Redesigning a minibinder for a TetR-type protein

The target is an HTH tetR-type domain-containing protein from Bacillaceae.

Target sequence: MKPSTNRAIRAQKTRQLLLDTALEMFGKKGFDNVTIDEIAKKCGVSKGAFYTHFNSKYDVFAVKFKDIDQFYEGFPNKISACCSTKEKIIVAYQEQMTYLRDEIGLEFLRTVYSSALSETMTENHYLIDPERKIYKLIEAFLDEGLAKGEFKDVWQKDVLLLNLTRCMRATVFDWIIFQKKLDIVEEVTTLVTMLFEGIGISHTQEDIAK

Starting binder: SKKKVKKLKRTVREVVRRQGGKQQGFLLLYFFLQFRVKREGITEEELKEVLREVAKEAGVDIEEVFRKAEEIEKR

This is the structural model for those sequences.
């Protein structure tokens, strides 16, 4: 059926136009200052046509998140032999925090976090999606560190991974709430360091016993 | 661009300071930043020059870091 093929091509072109236009408008005006109606109008389509392609403004900018995440996709695992798991994760998080602070910005992240709290969220949100490349990288470092005995094997891996990823999410959340009064690079460093030393775990007690 | 290189230099200084200005920090940054700089149009040679400058400030032998990185990449 030739008409259905032509319809699919037009739909894909419309989707791409909406995506490109929305990302441009987000960059110029800020995510919260752009409405779906404005995006659709600039593209010459209805608000209903927007909803044919996207469930929300969040869906449109989630492409930018996937681009950020691809940042880690090809990271070589070879450096695992030269550095501890703690060191690798701390430096990775420090670099990520500087990137979020300096290149992504508070307003974009505020929108991301507010969308995660939406009662209309019907799928895994990017912030908690276990398939994120950075989460997979941290999991790979954790697997190697556990196998090498780098830290106490007191907790299940899924608990450790959740709390390692929580350090990043919580640091950014606090940055949003405190509205830039936090040194998020220092704060994430502190949280990850405390996690690896364990909450009230023997290393601190051994130091005190002296 | 020069603006992006200046931002990169600030990132390197900030992380190196928190890691105590040691060779291990520079080595990890070299690997982690390669993906960031490639996406941002910063060349690998520009990244290396930033690392050289900051390592000089920290008293670190950056050429030993690059030698170690080359050994790791060959494996």
């Amino acid at each position: 059926m030739k008409p259905s093929t032509n319809r699919a091509i037009r739909a894909q072109k419309t989707r791409q136009l909406l995506l490109d236009t929305a990302l441009e408008m987000f960059g110029k005006k800020g995510f919260d200052n752009v409405t779906i109606d404005e995006i659709a109008k600039k593209c010459g389509v209805s608000k209903g046509a927007f909803y044919t392609h996207f469930n929300s403004k969040y869906d449109v900018f989630a492409v930018k998140f996937k681009d950020i995440d691809q940042f880690y996709e090809g990271f070589p695992n070879k450096i695992s032999a030269c550095c501890s798991t703690k060191e690798k994760i701390i430096v990775a998080y420090q670099e990520q925090m500087t990137y979020l602070r300096d290149e992504i910005g508070l307003e974009f992240l505020r929108t991301v976090y507010s969308s995660a709290l939406s009662e209309t969220m019907t799928e895994n949100h990017y912030l908690i999606d276990p398939e994120r490349k950075i989460y997979k990288l941290i999991e790979a470092f954790l697997d190697e560190g556990l196998a090498k005995g780098e830290f106490k094997d007191v907790w299940q891996k899924d608990v450790l991974l959740l709390n390692l990823t929580r350090c990043m999410r919580a640091t950014v959340f606090d940055w949003i709430i405190f509205q830039k009064k936090l040194d998020i690079v220092e704060e994430v460093t502190t949280l990850v360091t405390m996690l690896f030393e364990g909450i009230g775990i023997s290393h601190t007690q051994e130091d005190i016993a002296k | 661009s020069k603006k992006k290189v200046k931002k990169l230099k600030r990132t390197v200084r900030e992380v190196v300071r928190r890691q105590g200005g040691k060779q291990q920090g520079f080595l990890l940054l070299y690997f982690f930043l390669q993906f960031r700089v490639k996406r941002e149009g910063i060349t690998e040679e520009e990244l290396k020059e930033v690392l050289r400058e900051v390592a000089k400030e920290a008293g670190v032998d950056i050429e030993e870091v690059f030698r170690k990185a080359e050994e790791i990449e060959k494996r």

All structures and binding effects described here are inferred by computation, not observed in experiments.

1. What do R to F at position 18, Q to N at 24 and R to Q at 75 do to binding? It is predicted to become stronger. In the binder's first helix, F18 gives up arginine's salt bridge with target D183 and its contact with Q94, but still rests against V185 and E186. In the second helix, N24 keeps a hydrogen bond to the target's C82 backbone and adds one to E87. At the binder's tip, Q75 turns a glancing contact with target K78 into packing and a backbone hydrogen bond. Any of these could account for the gain. All three carry forward into the reference, the best design so far.

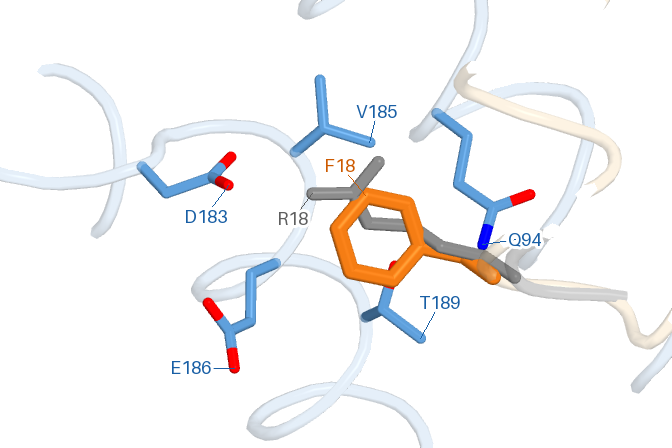
R to F at position 18 near target D183, V185 and E186, with the old side chain gray, the new one orange and target residues blue. Dashes in these pictures mark polar contacts in a single prediction; only those that persist from model to model count as bonds in the text.

2. Is binding increased, decreased or unchanged by F to P at position 18 with I to F at 72? Sharply decreased, by prediction, with no reliable complex emerging. In the reference, binder F18 lies against target V185 and E186, and I72, in the fourth helix, against K78 and I79. Proline may disrupt the first helix, or phenylalanine may be too bulky at 72.

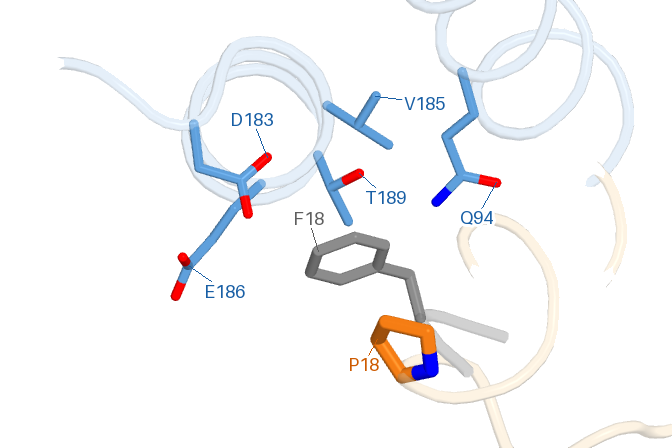
F to P at position 18, overlaid on the reference pose near target V185 and E186.

3. Do R to E at position 39 and E to M at 40 reduce binding? Yes, the predicted loss is large, and the binder's placement becomes uncertain. Binder R39, late in the second helix, forms a salt bridge with target D67, hydrogen-bonds to Q70 and leans on F71. Glutamate would turn that attraction to D67 into repulsion. This plausibly outweighs any relief from removing the binder's E40 charge beside target E103.

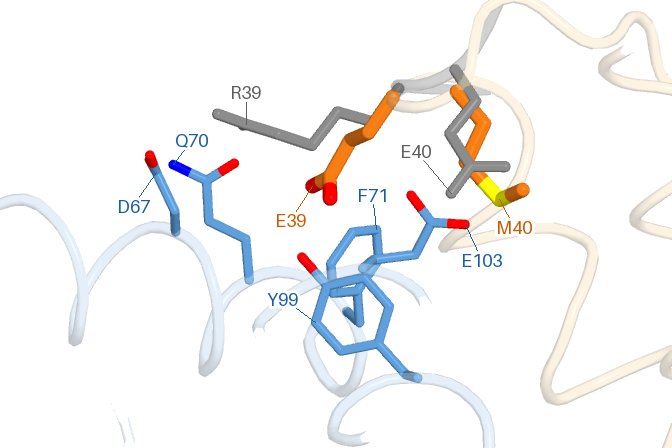
R to E at position 39 and E to M at 40, overlaid on the reference pose near target D67, Q70 and E103.

4. Would F to R at position 32 and R to K at 36 help or hurt? They are expected to hurt badly, leaving no convincing pose. Binder F32, midway along the second helix, sits among target F75, V91, A92, L137 and F141, a greasy pocket ill suited to a charge. Binder R36 pairs with target E95, hydrogen-bonds to T98 and lies against F71 and Y99. Lysine keeps the charge but lacks arginine's broad hydrogen-bonding head.

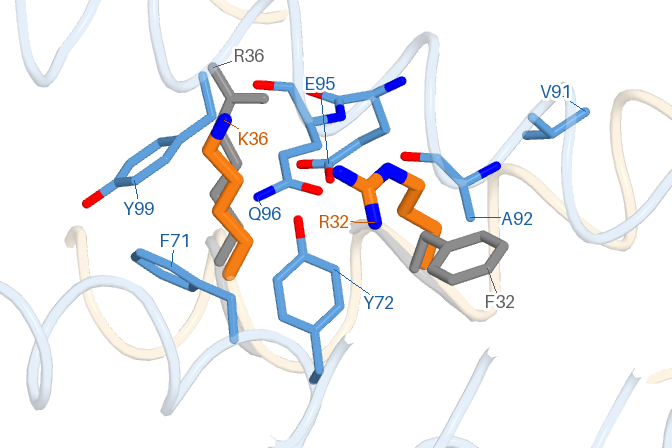
F to R at position 32 and R to K at 36, overlaid on the reference pose near target V91, A92, E95 and Y99.

5. How does a binder with R to K at position 10 and F to R at 32 compare with the reference? It is predicted to fall far short, without a dependable binding arrangement. Lysine could in principle preserve the salt bridge from binder R10 to target D102. Burying a charge at 32, as in round 4, is the likelier problem, though neither round tests it alone.

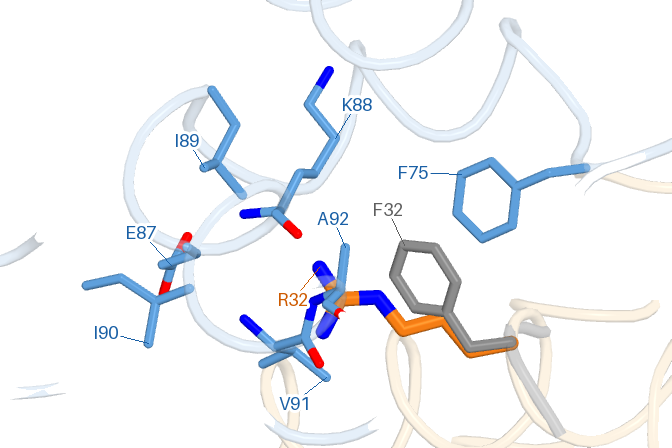
F to R at position 32, overlaid on the reference pose near target F75, V91 and A92.

6. What follows from F to Y at position 31, F to R at 32 and R to K at 36? Predicted binding becomes much weaker, and no trustworthy complex forms. Binder F31 covers target F75, P76 and I79, a nonpolar patch where a hydroxyl may find no partner. Since the other two substitutions already do this badly together, little can be learned about tyrosine here.

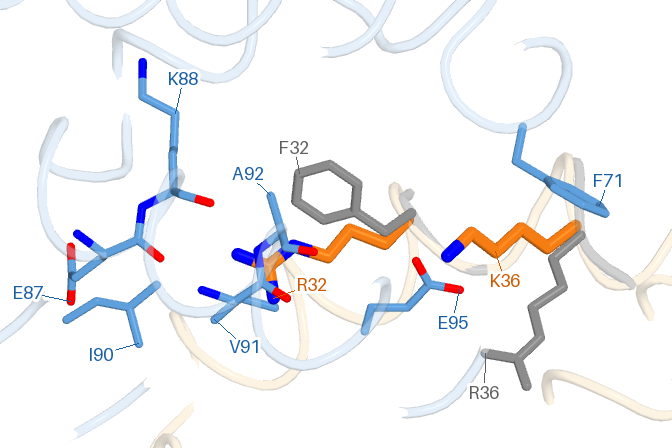
F to R at position 32 and R to K at 36, overlaid on the reference pose near target F71, V91, A92 and E95.

7. Do R to Y at position 10, L to E at 33 and I to D at 72 raise binding, lower it or leave it alone? They lower it greatly in the model. Binder Y10 has no lasting contact to replace the salt bridge with target D102. E33 puts a negative charge beside target E95, where leucine had packed, and D72 leaves target K78 and I79 to hydrogen-bond with S80. The binder shifts, and its L27, F31 and F35 lose contact with target C82, F75 and F71, respectively. Acids at two formerly nonpolar positions are a plausible cause.

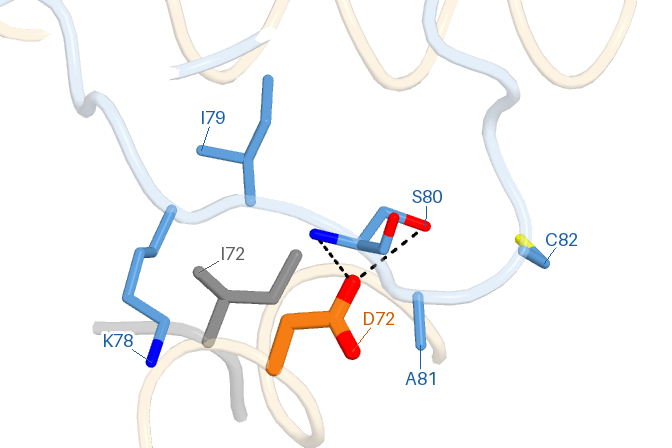
I to D at position 72 near target K78, I79 and S80.

8. Does G to I at position 25 weaken binding? No, predicted binding holds about level. Glycine, early in the binder's second helix, has no consistent contact with the target. Isoleucine only grazes target V91, while binder N24 stops packing against E87. There seems to be room for a side chain here but little reward, and the reference keeps glycine.

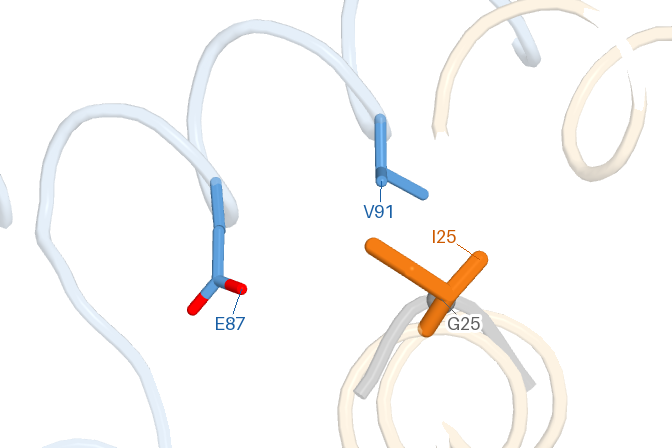
G to I at position 25 near target E87 and V91.

9. Would F to Y at position 31, F to P at 35 and R to H at 36 help or hurt the interaction? Hurt, severely, according to a prediction that finds no credible pose. Binder F35 normally rests on target F71 and G74, and proline would both remove that ring and strain the main binding helix. Histidine at 36, shorter and mostly neutral, is unlikely to maintain the salt bridge with target E95. The role of binder Y31, at the site facing target F75, is again obscured.

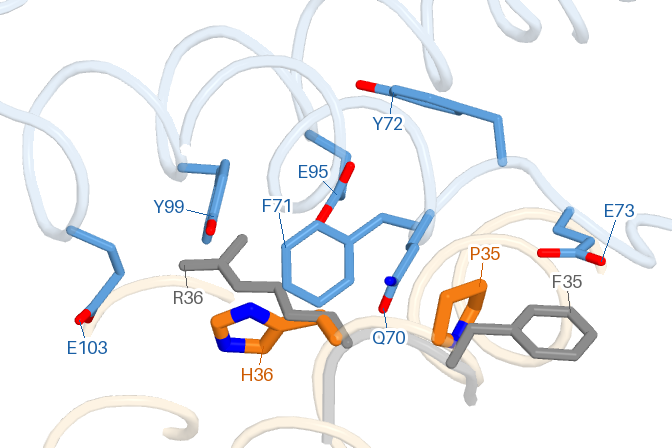
F to P at position 35 and R to H at 36, overlaid on the reference pose near target F71, E95 and Y99.

10. How does L to F at position 27 measure up? It probably matches the reference in predicted binding. Binder L27 touches target C82, and the larger ring also reaches I79 and C83. Elsewhere, the salt bridge from binder R10 to target D102 disappears. The added contact brings no net gain, so leucine stays.

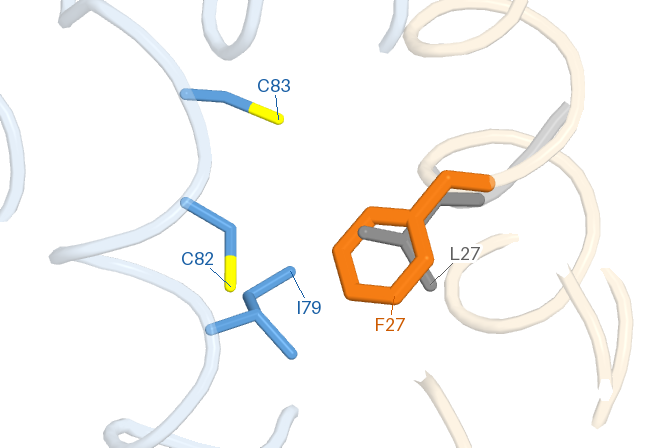
L to F at position 27 near target I79, C82 and C83.

11. What is the effect of V to Q at position 15 and L to N at 33? Computed binding becomes far weaker, and the pose is unresolved. In the reference, binder V15 packs against target Q94 and L33 against E95. Although those partners are polar, their carbon stems can support nonpolar packing. Amides may serve that role poorly, or may destabilize the binder's own fold.

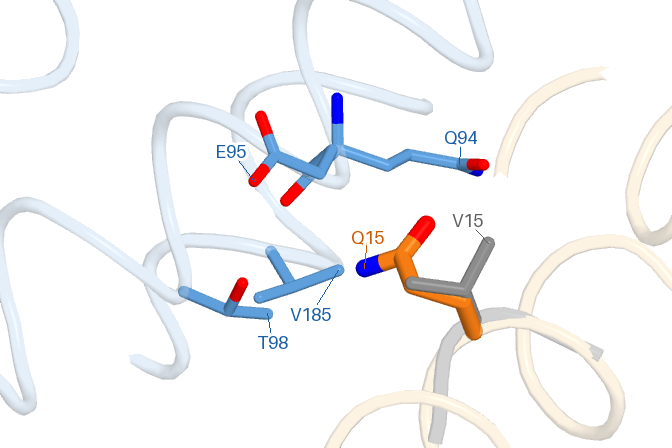
V to Q at position 15, overlaid on the reference pose near target Q94, E95 and T98.

12. Does binding go up, go down or stay put with E to F at position 14? It is predicted to go down steeply. Binder E14, in the first helix, forms a salt bridge with target R101, despite lying near the like-charged D183. Phenylalanine touches both and keeps the contact with V185, but cannot pair charges. Binder K7 and L29 gain contacts, while R10, L27 and F32 lose theirs with target D102, C82 and F141, respectively. This single substitution suggests that the R101 salt bridge is worth more than extra packing.

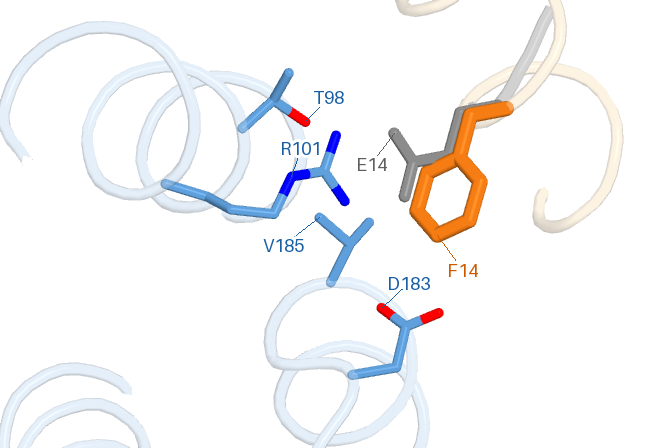
E to F at position 14 near target R101, D183 and V185.

13. Do E to L at position 14 and R to L at 36 reduce binding? Yes, the modelled drop is large, with no well-defined complex. Leucines can sustain neither the binder's salt bridge from 14 to target R101 nor that from 36 to target E95. Given round 12, the change at 14 might be enough by itself.

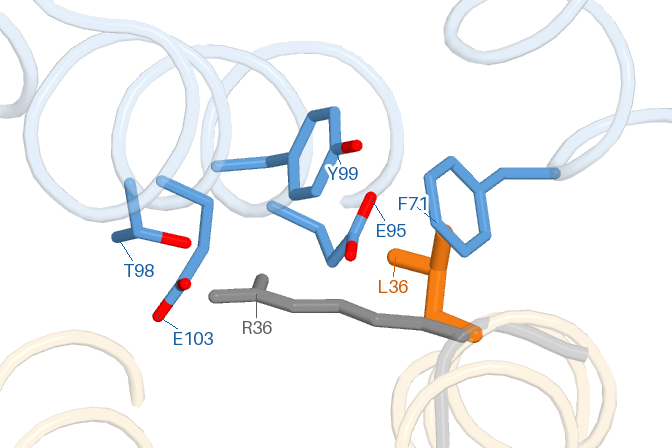
R to L at position 36, overlaid on the reference pose near target E95, T98 and Y99.

14. Would L to M at position 27 and F to V at 32 help or hurt? They are predicted to hurt, plainly though less drastically. Binder M27 only brushes target C82. V32 touches target F75 and E95 but no longer reaches V91, A92, L137 or F141. Binder N24, F31 and I72 also lose some packing. Valine is probably too small for the pocket, although methionine may share the blame.

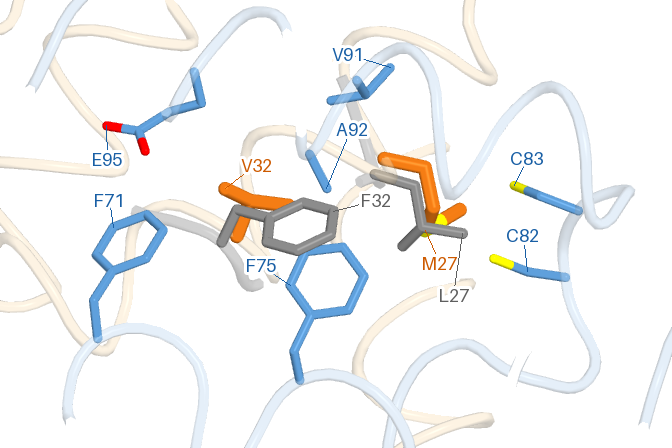
L to M at position 27 and F to V at 32 near target F75, C82, V91 and A92.

15. How does a binder with L to A at position 28 and F to M at 35 fare? It is expected to underperform the reference by a wide margin. Binder L28 nestles among target I79, C83, E87, K88 and V91, whereas alanine reaches only V91. M35 skims the target around F71 and G74, where the ring had packed, and binder N24 loses its packing on E87. Both substitutions appear to loosen the second helix's fit.

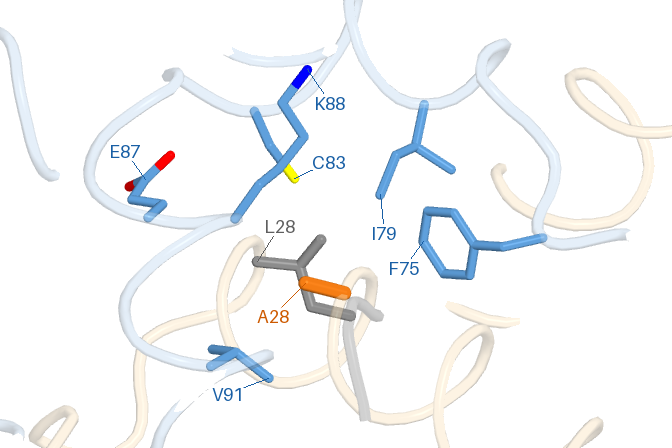
L to A at position 28 near target I79, C83, E87, K88 and V91.

16. What does F to Y at position 18 do to binding? Very little, by prediction. Tyrosine retains the packing on target V185 and E186 and adds a hydrogen bond to D183. Binder F32 gains contact with target E95, while R10 loses its salt bridge with D102. The new hydrogen bond may merely replace one with water, and phenylalanine stays.

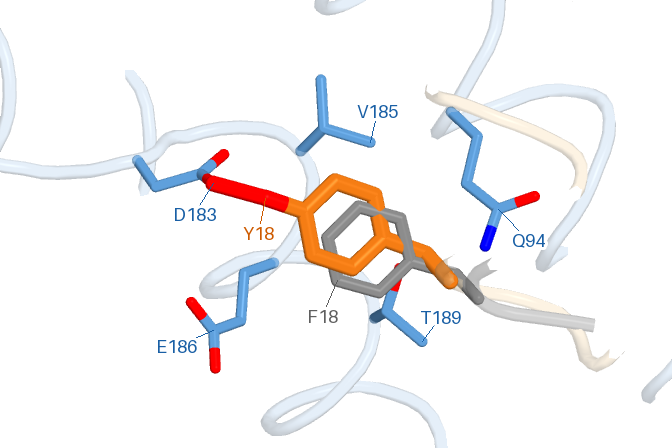
F to Y at position 18 near target D183, V185 and E186.

17. Is binding increased, decreased or unchanged by G to A at position 25 with E to N at 40? Increased, in the model. Binder N40 hydrogen-bonds to target E103, where glutamate had placed a like charge. E103 also gains a salt bridge with binder R36 while losing one with K7. Binder A25, like glycine, makes no persistent target contact but may steady the helix. Relief of repulsion is a reasonable explanation, though the effects are not separated. Both substitutions join the reference.

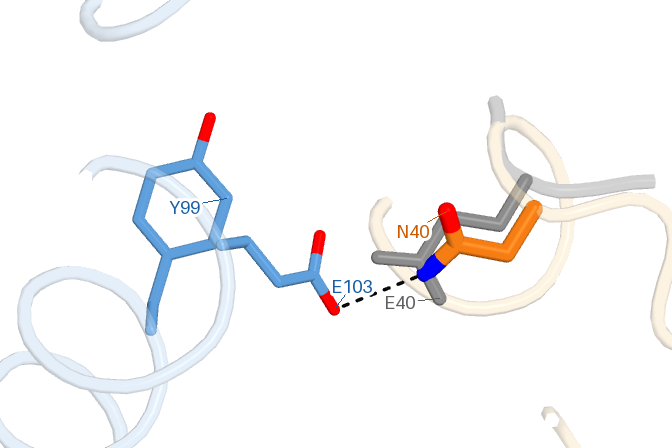
E to N at position 40 near target Y99 and E103.

18. Does Q to N at position 19 reduce binding? No, it is predicted to increase it. The shorter amide in the binder's first helix keeps the hydrogen bond to target Q94 but gives up packing against V91 and Q94. The contacts alone do not explain the gain. The substitution is carried forward.

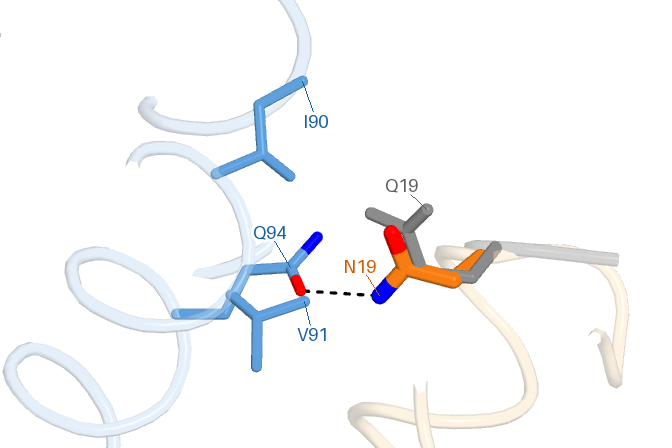
Q to N at position 19 near target V91 and Q94.

The best design is the one from round 18, with F18, N19, N24, A25, N40 and Q75 replacing the starting residues. Its modelled interface is confident, and its predicted binding is far better than the starting binder's.

Final binder: SKKKVKKLKRTVREVVRFNGGKQNAFLLLYFFLQFRVKRNGITEEELKEVLREVAKEAGVDIEEVFRKAEEIEKQ

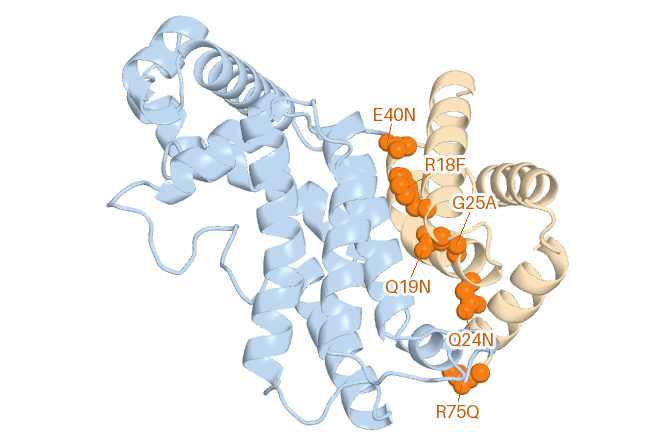
The whole final complex, with the target pale blue, the binder pale orange and side chains that differ from the start as orange spheres.

For this target, the predictions favor a second helix with large nonpolar side chains: binder L28, F31 and F32 over the target's F75, I79, V91, A92 and F141, with F35 against F71. Binder V15, L33 and I72 add nonpolar support. Either leucine or phenylalanine serves at 27, and either phenylalanine or tyrosine at 18.

Around that core, they favor matched charges: glutamate at binder position 14 for target R101, arginine at 36 for E95 and E103, and arginine at 39 for D67. Neutral amides suit the edges, with binder N19 at target Q94, N24 at E87, N40 at E103 and Q75 at K78.

The predictions argue against losing the acid at 14, shrinking or charging the nonpolar core, placing acids beside the target's acids and putting proline in the binding helices. Only the first of these is tested alone, so the others are less certain.